The target is the carbon storage regulator of Pseudomonas: MMILLDPGSGLAVNPQDISTMRIDQVQSYEGVVLLLQIRMRTGEQLTISGHRDRPVSLLHKQLLEAK

The starting binder is a nanobody, numbered sequentially along its chain: EVQLLESGGGEVQPGGSLRLSCAASGFTFSSFDMSWYRQAPGKQREWVSTIDTSGRTRYAESVKGRFTISRDNAKNTLYLQMSSLRAEDTAVYYCAAEKKLPGFGPDEPGWSLYYWGQGTLVTVKP

Modelled complex:
């Protein structure tokens, strides 16, 4: 059920507690970066980016499929 | 609870100067790369400058020589000194904190977690 984001701190997200998700773009020092914006049902917002070899579209899909 | 609160925005004449501040709380400030981004009306949010955990600075080409980023880890505060301001610098300026998360192996790099402030408006009058 939980998706682990940070093994060091144990940060994890319960997909059932997500209210909305979207992908935005920003211009960064490394070029255009995709950001996954996650709003939790509590109102808390998480913003996550990936790497060229691990894009946030993979995490977006994982969170959608986990229900 | 992570909070980033920007201040110091306002109206200024071309060639003028402003100093932006971003007060941070709810995380270990010294362990995050800190950045400024900006977004002009109708445009994509764009990177302005970053100061990393070692104090090394980087700047977008459009602001080099005019803007100076700094941080005070004792006060949990990020700064942007803006000089020689131009009309194209008009934007909402956002404070951002980035934590690169560890990957799950050498070929599986981790995610980056970003926190954003609400922004402070800088207007450079024509």
């Amino acid at each position: 059920m939980m998706i682990l984001l940070d093994p060091g701190s144990g940060l994890a997200v319960n997909p059932q507690d997500i209210s909305t998700m979207r992908i935005d773009q920003v211009q960064s020092y490394e070029g255009v970066v995709l950001l996954l914006q996650i709003r939790m049902r509590t109102g808390e917002q998480l913003t996550i980016s990936g790497h060229r070899d691990r894009p946030v579209s993979l995490l977006h899909k994982q969170l959608l499929e986990a229900k | 609870e992570v909070q980033l609160l920007e201040s110091g925005g306002g109206e200024v004449q071309p060639g003028g100067s402003l100093r932006l501040s971003c007060a941070a709380s709810g995380f270990t400030f010294s362990s995050f790369d800190m950045s400024w981004y900006r977004q002009a009306p109708g445009k994509q949010r764009e990177w302005v400058s970053t100061i990393d955990t070692s104090g090394r600075t980087r700047y977008a080409e459009s602001v080099k020589g005019r803007f100076t980023i700094s941080r005070d880890n004792a006060k949990n505060t990020l700064y942007l000194q803006m000089s020689s301001l131009r009309a194209e610098d008009t934007a909402v300026y956002y404070c951002a904190a980035e934590k690169k998360l560890p990957g799950f192996g050498p070929d599986e790099p981790g995610w980056s977690l970003y926190y954003w402030g609400q922004g402070t408006l800088v207007t450079v009058k024509p």

Nothing here rests on a binding measurement; every structure and every effect is a prediction.

The first variant, Lys100Tyr/Trp111Met, ranks far worse than the starting design. Both positions lie in the binder's CDR3 loop. Lys100 has no lasting contact with the target, whereas Trp111 rests against target residues Ile48, Gly50, Arg54, Pro55, Val56 and Leu59. With the substitutions, the binder can no longer be placed reliably. A thin, flexible methionine probably cannot fill the space of a broad indole ring, although the tyrosine may share the blame.

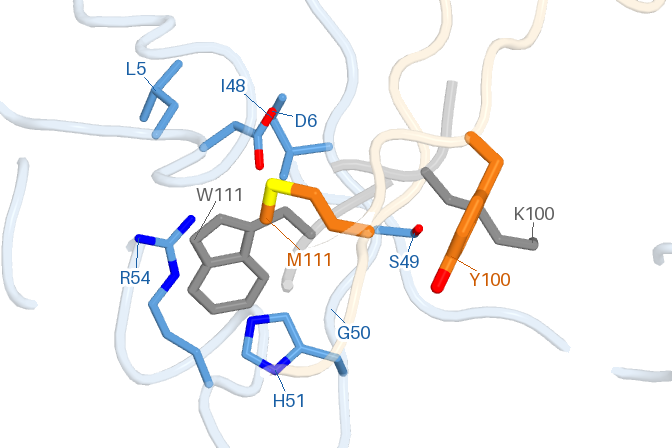
Lys100Tyr/Trp111Met near target Ile48, Gly50 and Arg54, with old side chains in gray, new ones in orange and target residues in blue. In every panel, a dashed line is a polar contact in that particular model; the text counts only contacts that most of the models share.

Leu113Tyr, also in CDR3, is strongly disfavored by the calculation. The leucine only grazes target Leu11, Leu46, Thr47 and Ile48, yet tyrosine leaves the binding mode uncertain. Light contact need not mean spare room: this mostly nonpolar spot may be unable to take a larger ring with a polar tip.

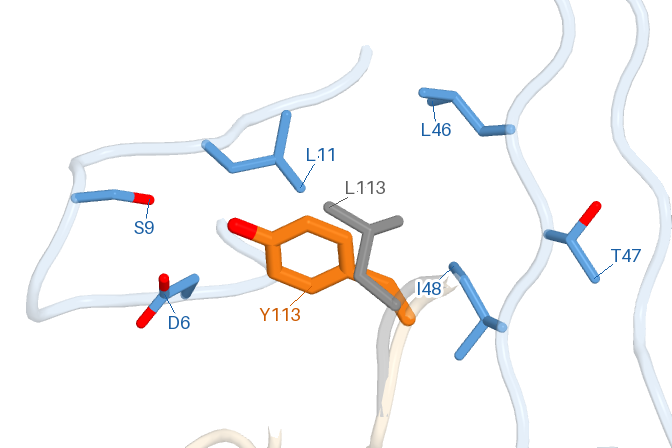
Leu113Tyr beside target Leu11, Leu46, Thr47 and Ile48.

The CDR3 pair Leu101Phe/Tyr114Pro is predicted to be severely damaging. Leu101 normally lies against target Asp6, while Tyr114 covers target Leu35, Thr47 and Ser49 and forms a main-chain hydrogen bond with that threonine. The variant yields no dependable complex. Proline lacks both an aromatic ring and an amide hydrogen, and it fits poorly into paired strands, so it is the likelier culprit, though the two effects are not separated.

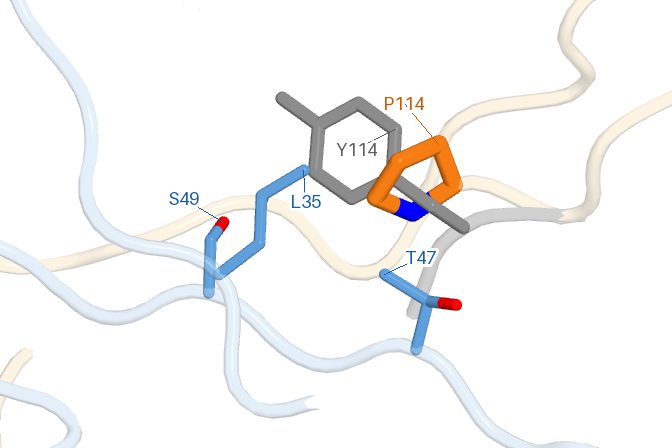
Tyr114Pro with target Leu35, Thr47 and Ser49, the variant superimposed on the earlier design's pose.

Leu101Arg/Ser112Ile ranks worse, and the starting sequence remains the working design. In that design, Leu101 touches target Asp6, and Ser112 of CDR3 pairs its backbone with that of target Ser49. An arginine near an aspartate looks attractive on paper, but the model is too uncertain to show a salt bridge, or to tell which substitution does the harm.

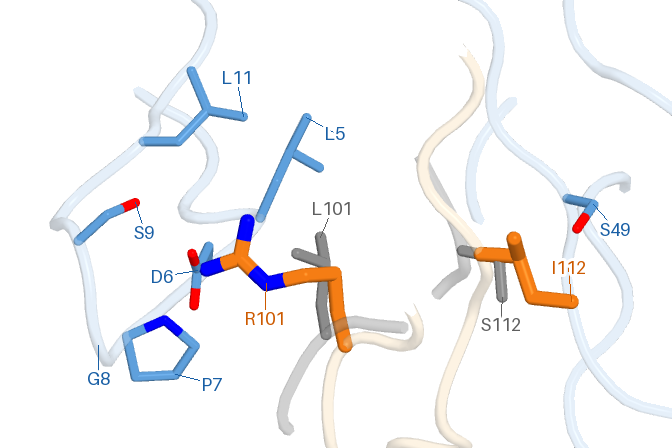
Leu101Arg/Ser112Ile overlaid on the earlier design's pose, near target Asp6, Pro7 and Ser49.

With Pro102Thr/Pro109Leu, both in CDR3, the nanobody is predicted to bind more tightly. Pro102 merely brushes target Asp6, Pro7 and Gly8. Thr102 hydrogen-bonds to target Asp6 through both backbone and side chain, and it also sits against target Gly8 and bonds to its backbone. Threonine supplies an amide hydrogen and a hydroxyl, neither of which proline has, and these suit a carboxylate beside an exposed loop.

Leu109 keeps the proline's contact with target His51, although a backbone hydrogen bond to target Arg54 is absent from this model. In the framework, binder Gln44 gains a hydrogen bond to target Gln25 and binder Glu46 meets target Gln27, while in CDR3 Trp111 loses touch with target Val56. The threonine's new bonds are a plausible source of the gain, but the credit belongs to the pair, and both substitutions enter the working design.

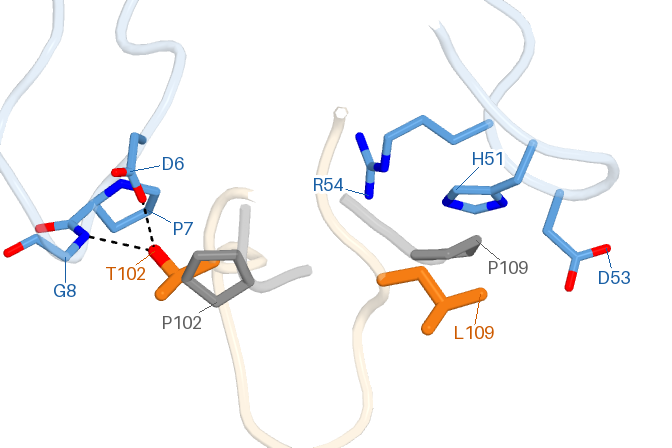
Pro102Thr/Pro109Leu with target Asp6, Pro7, Gly8, His51 and Arg54.

The calculation strongly disfavors Gly103Tyr/Leu113Val. In the working design's CDR3, Gly103 skims target Pro7 and Leu113 now leans on target Ile48; the variant has no trustworthy placement. Tyrosine may crowd the loop or disturb a turn that needs glycine, and the shorter valine may fail to reach the target's isoleucine.

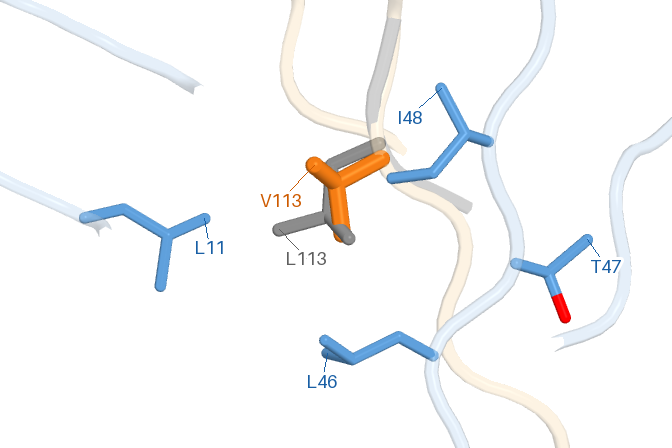
Leu113Val next to target Leu11, Leu46, Thr47 and Ile48.

Ser112Ile on its own ranks far better and joins the working design. The main-chain hydrogen bond to target Ser49 survives, and the new side chain adds packing against the same residue. Binder Trp111 regains target Val56, while binder Glu46 lets go of target Gln27. Isoleucine is branched at its beta carbon and favors extended backbones, so it may steady the strand pairing as well as enlarge the contact. The result points to arginine as the problem in Leu101Arg/Ser112Ile, with the caution that the surrounding loop has changed since then.

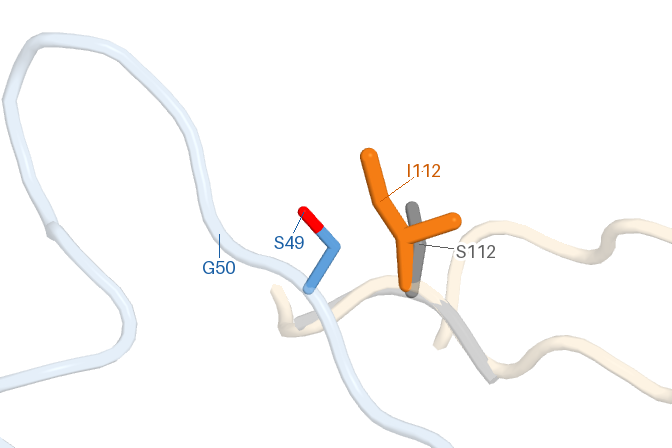
Ser112Ile alongside target Ser49 and Gly50.

Glu98Arg/Lys100Asn is predicted to be advantageous, and both CDR3 substitutions are carried forward. Neither glutamate nor arginine at position 98 holds a contact with the target, and Asn100 makes only a glancing approach to target His51, where the lysine had no steady partner. The clearer changes are further along the loop: the backbone of binder Gly110 now hydrogen-bonds to target His51, and binder Ile112 reaches that histidine too. An indirect effect on loop shape or charge is possible, but it cannot be assigned to either substitution.

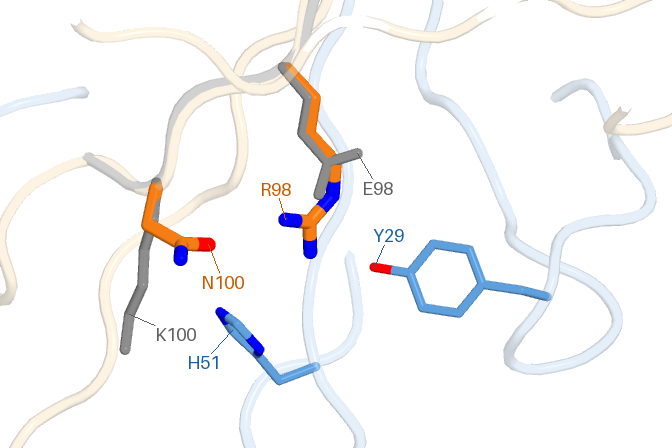
Glu98Arg/Lys100Asn with target Tyr29 and His51.

Arg58Ile/Trp111Val is predicted to bind much more weakly than the working design. Arg58, in CDR2, lies along target Tyr29. Trp111 by now touches target Leu5 in addition to Ile48, Gly50, Arg54, Pro55, Val56 and Leu59. No convincing arrangement emerges for the variant. Valine is hydrophobic but probably much too small for the tryptophan's site, an interpretation that also fits the earlier variant carrying methionine there.

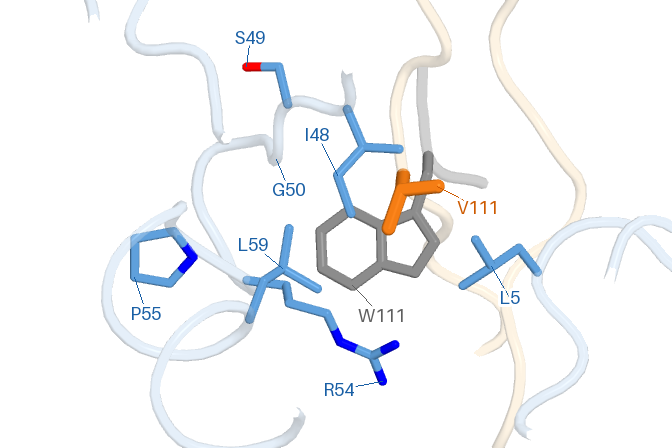
Trp111Val among target Leu5, Ile48, Gly50, Arg54, Pro55 and Leu59.

The reversion Ile112Ser ranks worse, so isoleucine stays. Serine preserves the backbone pairing with target Ser49 but gives up the packing against target Ser49 and His51. Since the hydrogen bond is present with either residue, the comparison in both directions argues that the isoleucine side chain provides the advantage.

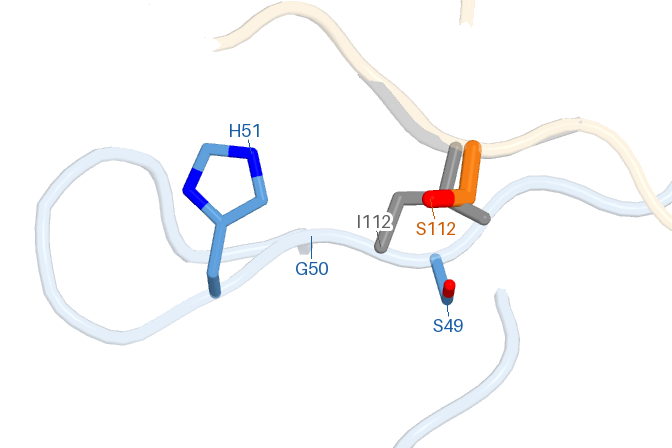
Ile112Ser beside target Ser49, Gly50 and His51.

Leu101Asp/Phe104Val is predicted to be highly damaging. Phe104, in CDR3, spreads its ring across target Leu4, Leu5, Pro7 and Arg54, and valine maintains none of these contacts. Asp101 leaves target Asp6, perhaps through repulsion between like charges, and only just reaches target His51. The framework suffers as well: binder Arg45 and Trp47 lose their main-chain bonds to target Gln27, and the arginine parts from target Val26. A new backbone bond from binder Trp111 to target Leu5 and contact between binder Leu113 and target Ile48 do not compensate. The spread of these changes suggests that the whole binder shifts.

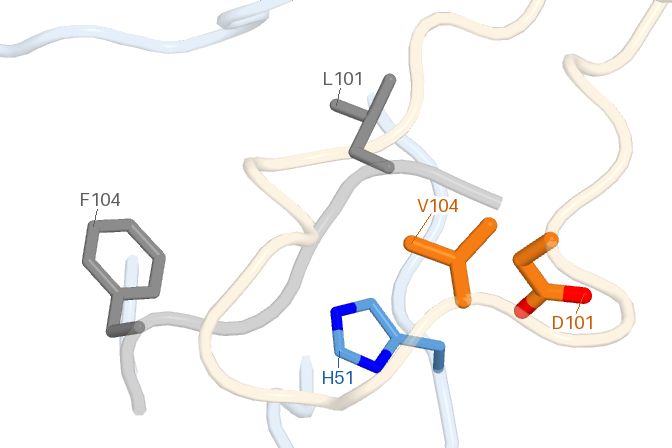
Leu101Asp/Phe104Val near target His51, with the old binder superimposed on the new pose.

Taken alone, Arg58Ile is predicted to be tolerated, ranking about level with the working design, which keeps its arginine. Both side chains rest against target Tyr29, so the ring seems to accept a nonpolar neighbor as readily as a charged one. This also clarifies Arg58Ile/Trp111Val, whose large loss most likely comes from removing the tryptophan.

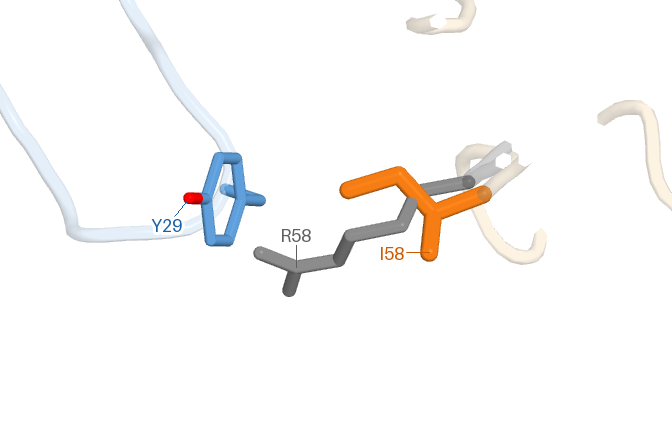
Arg58Ile next to target Tyr29.

Asn100Phe/Leu101Ile ranks far worse. The substituted positions look much as before, with residue 100 grazing target His51 and residue 101 touching target Asp6. Their neighbor Thr102, however, loses its hydrogen bonds to target Asp6 and Gly8, and a new salt bridge between binder Arg98 and target Glu30 does not make up the difference. Added bulk at 100 or branching at 101 may displace the threonine. Substitutions can thus keep their own contacts while spoiling those next door.

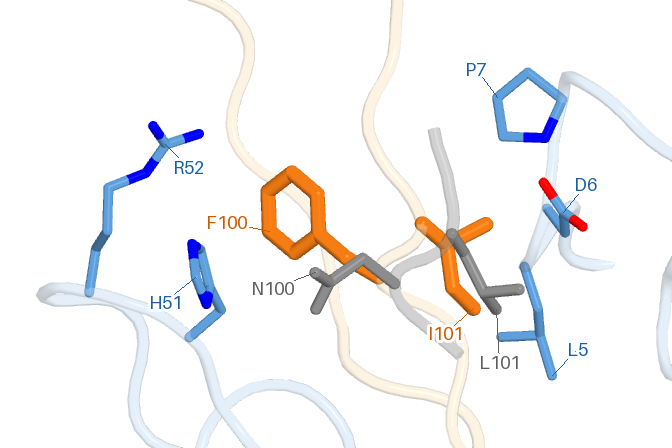
Asn100Phe/Leu101Ile with target Leu5, Asp6, Pro7 and His51.

Much weaker binding is predicted for Leu101Asn/Gly110Asp. The working design has Leu101 against target Asp6 and the Gly110 backbone bonded to target His51, whereas the variant settles into no well-defined complex. Asparagine offers less nonpolar surface than leucine, and aspartate puts bulk and charge where there was no side chain. Either could unsettle CDR3.

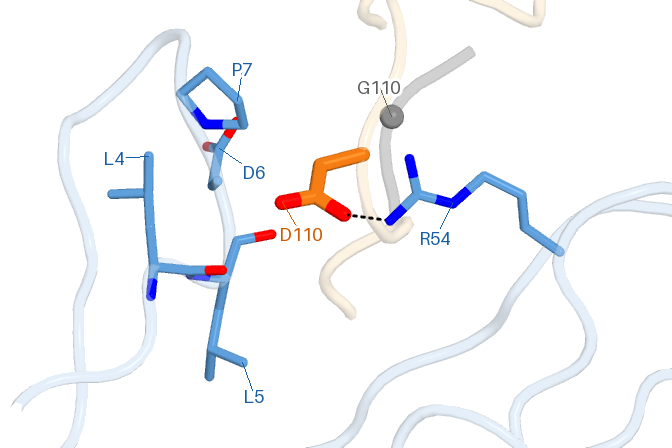
Gly110Asp with target Leu4, Leu5, Asp6, Pro7 and Arg54.

Leu101Lys/Ile112Gln is heavily disfavored by the calculation. It replaces the leucine that meets target Asp6 and the isoleucine that covers target Ser49 and His51, and the resulting geometry is too doubtful to interpret. Long, flexible, polar side chains are probably poor stand-ins for compact hydrophobic ones here. As with arginine, a positive charge at binder position 101 shows no sign of benefiting from the target's aspartate.

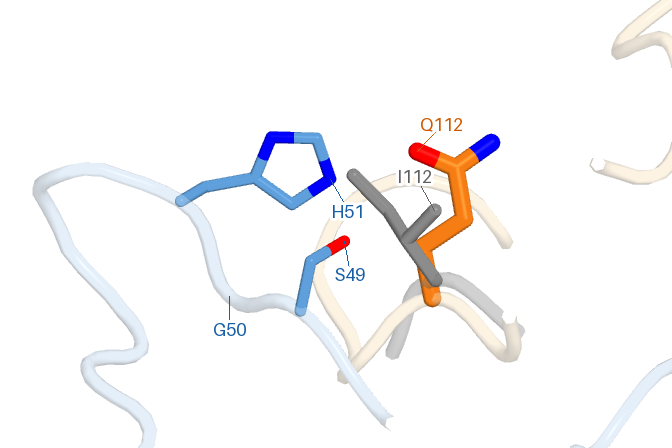
Ile112Gln beside target Ser49, Gly50 and His51.

The variant Arg58Val/Gly110Thr ranks far worse. Val58 fails to hold target Tyr29, which both arginine and isoleucine reach. Thr110 retains the backbone bond to target His51, but the loop's contacts rearrange: binder Phe104 and Trp111 lose target Leu5, and binder Thr102 no longer nestles against target Gly8. In exchange, binder Leu101 meets target Leu5 and binder Leu109 meets target Arg54. Both the lost CDR2 contact and the altered CDR3 could contribute.

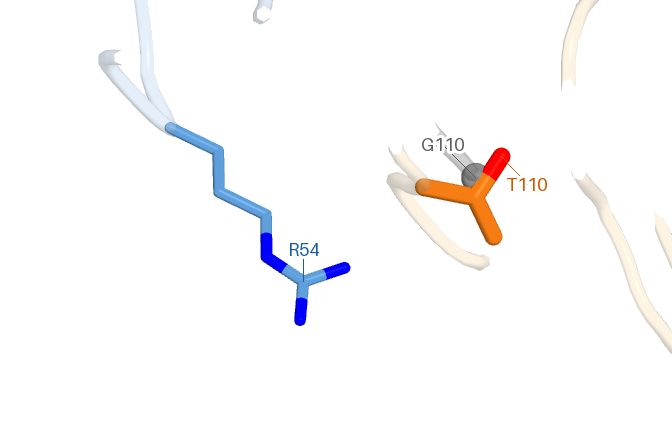
Gly110Thr near target Arg54.

Gly110Ser by itself is predicted to be severely damaging. The backbone bond to target His51 again persists, and binder Leu101 again picks up target Leu5 as binder Phe104 and Trp111 lose it. The phenylalanine also separates from target Arg54. Even a small side chain therefore reproduces much of the pattern seen with threonine. Glycine probably allows a backbone shape or close approach that seats both aromatic rings, which would fit the aspartate variant too.

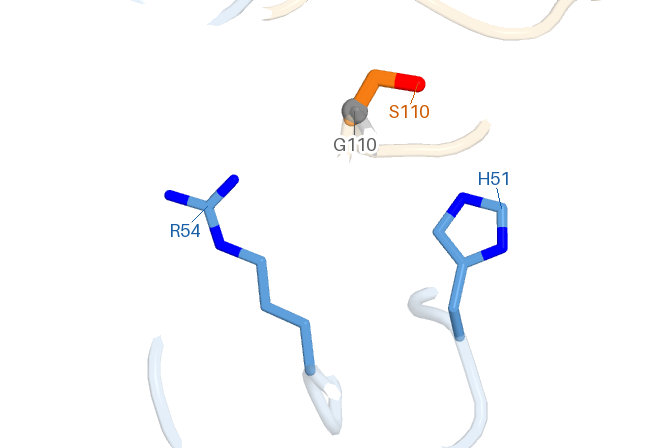
Gly110Ser with target His51 and Arg54.

The best design overall carries Glu98Arg/Lys100Asn/Pro102Thr/Pro109Leu/Ser112Ile. It ranks far better than the start, and its interface is modelled with confidence.

Its sequence is: EVQLLESGGGEVQPGGSLRLSCAASGFTFSSFDMSWYRQAPGKQREWVSTIDTSGRTRYAESVKGRFTISRDNAKNTLYLQMSSLRAEDTAVYYCAARKNLTGFGPDELGWILYYWGQGTLVTVKP

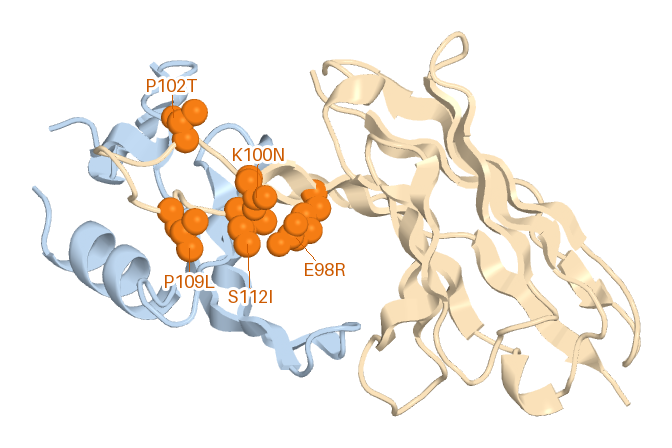
The whole final complex, with the target in pale blue, the binder in pale orange and the side chains that differ from the start as orange spheres.

Against this target, the predictions favor a CDR3 that combines aromatic packing with strand pairing. Binder position 111 calls for tryptophan, lodged among target Leu5, Ile48, Pro55, Val56 and Leu59, and position 104 appears to need a ring that spans target Leu4, Leu5, Pro7 and Arg54. Binder Ile112 and Tyr114 pair their backbones with target Ser49 and Thr47, with isoleucine clearly preferred to serine at 112. A small hydrogen-bonding residue, threonine at 102, suits target Asp6 and Gly8, although its benefit is seen only together with Leu109. Binder Arg98 and Asn100 are likewise favored as a pair.

The modelled framework extends the interface: binder Tyr37, Gln44, Arg45 and Trp47 hold the target stretch from Gln25 to Tyr29, and binder Trp116 covers target Leu35 and Thr47, though no variant tests these positions. At binder position 58, either arginine or isoleucine serves to reach target Tyr29.

Within the binder, the predictions argue against shrinking Trp111, adding a side chain at Gly110 or putting tyrosine at 113. On the weaker evidence of paired substitutions, they also discourage proline at 114, valine at 104 or 113, glutamine at 112 and bulk at 100 or 103. Leucine remains the safest choice at 101, since every variant that replaces it ranks worse, although none changes it alone.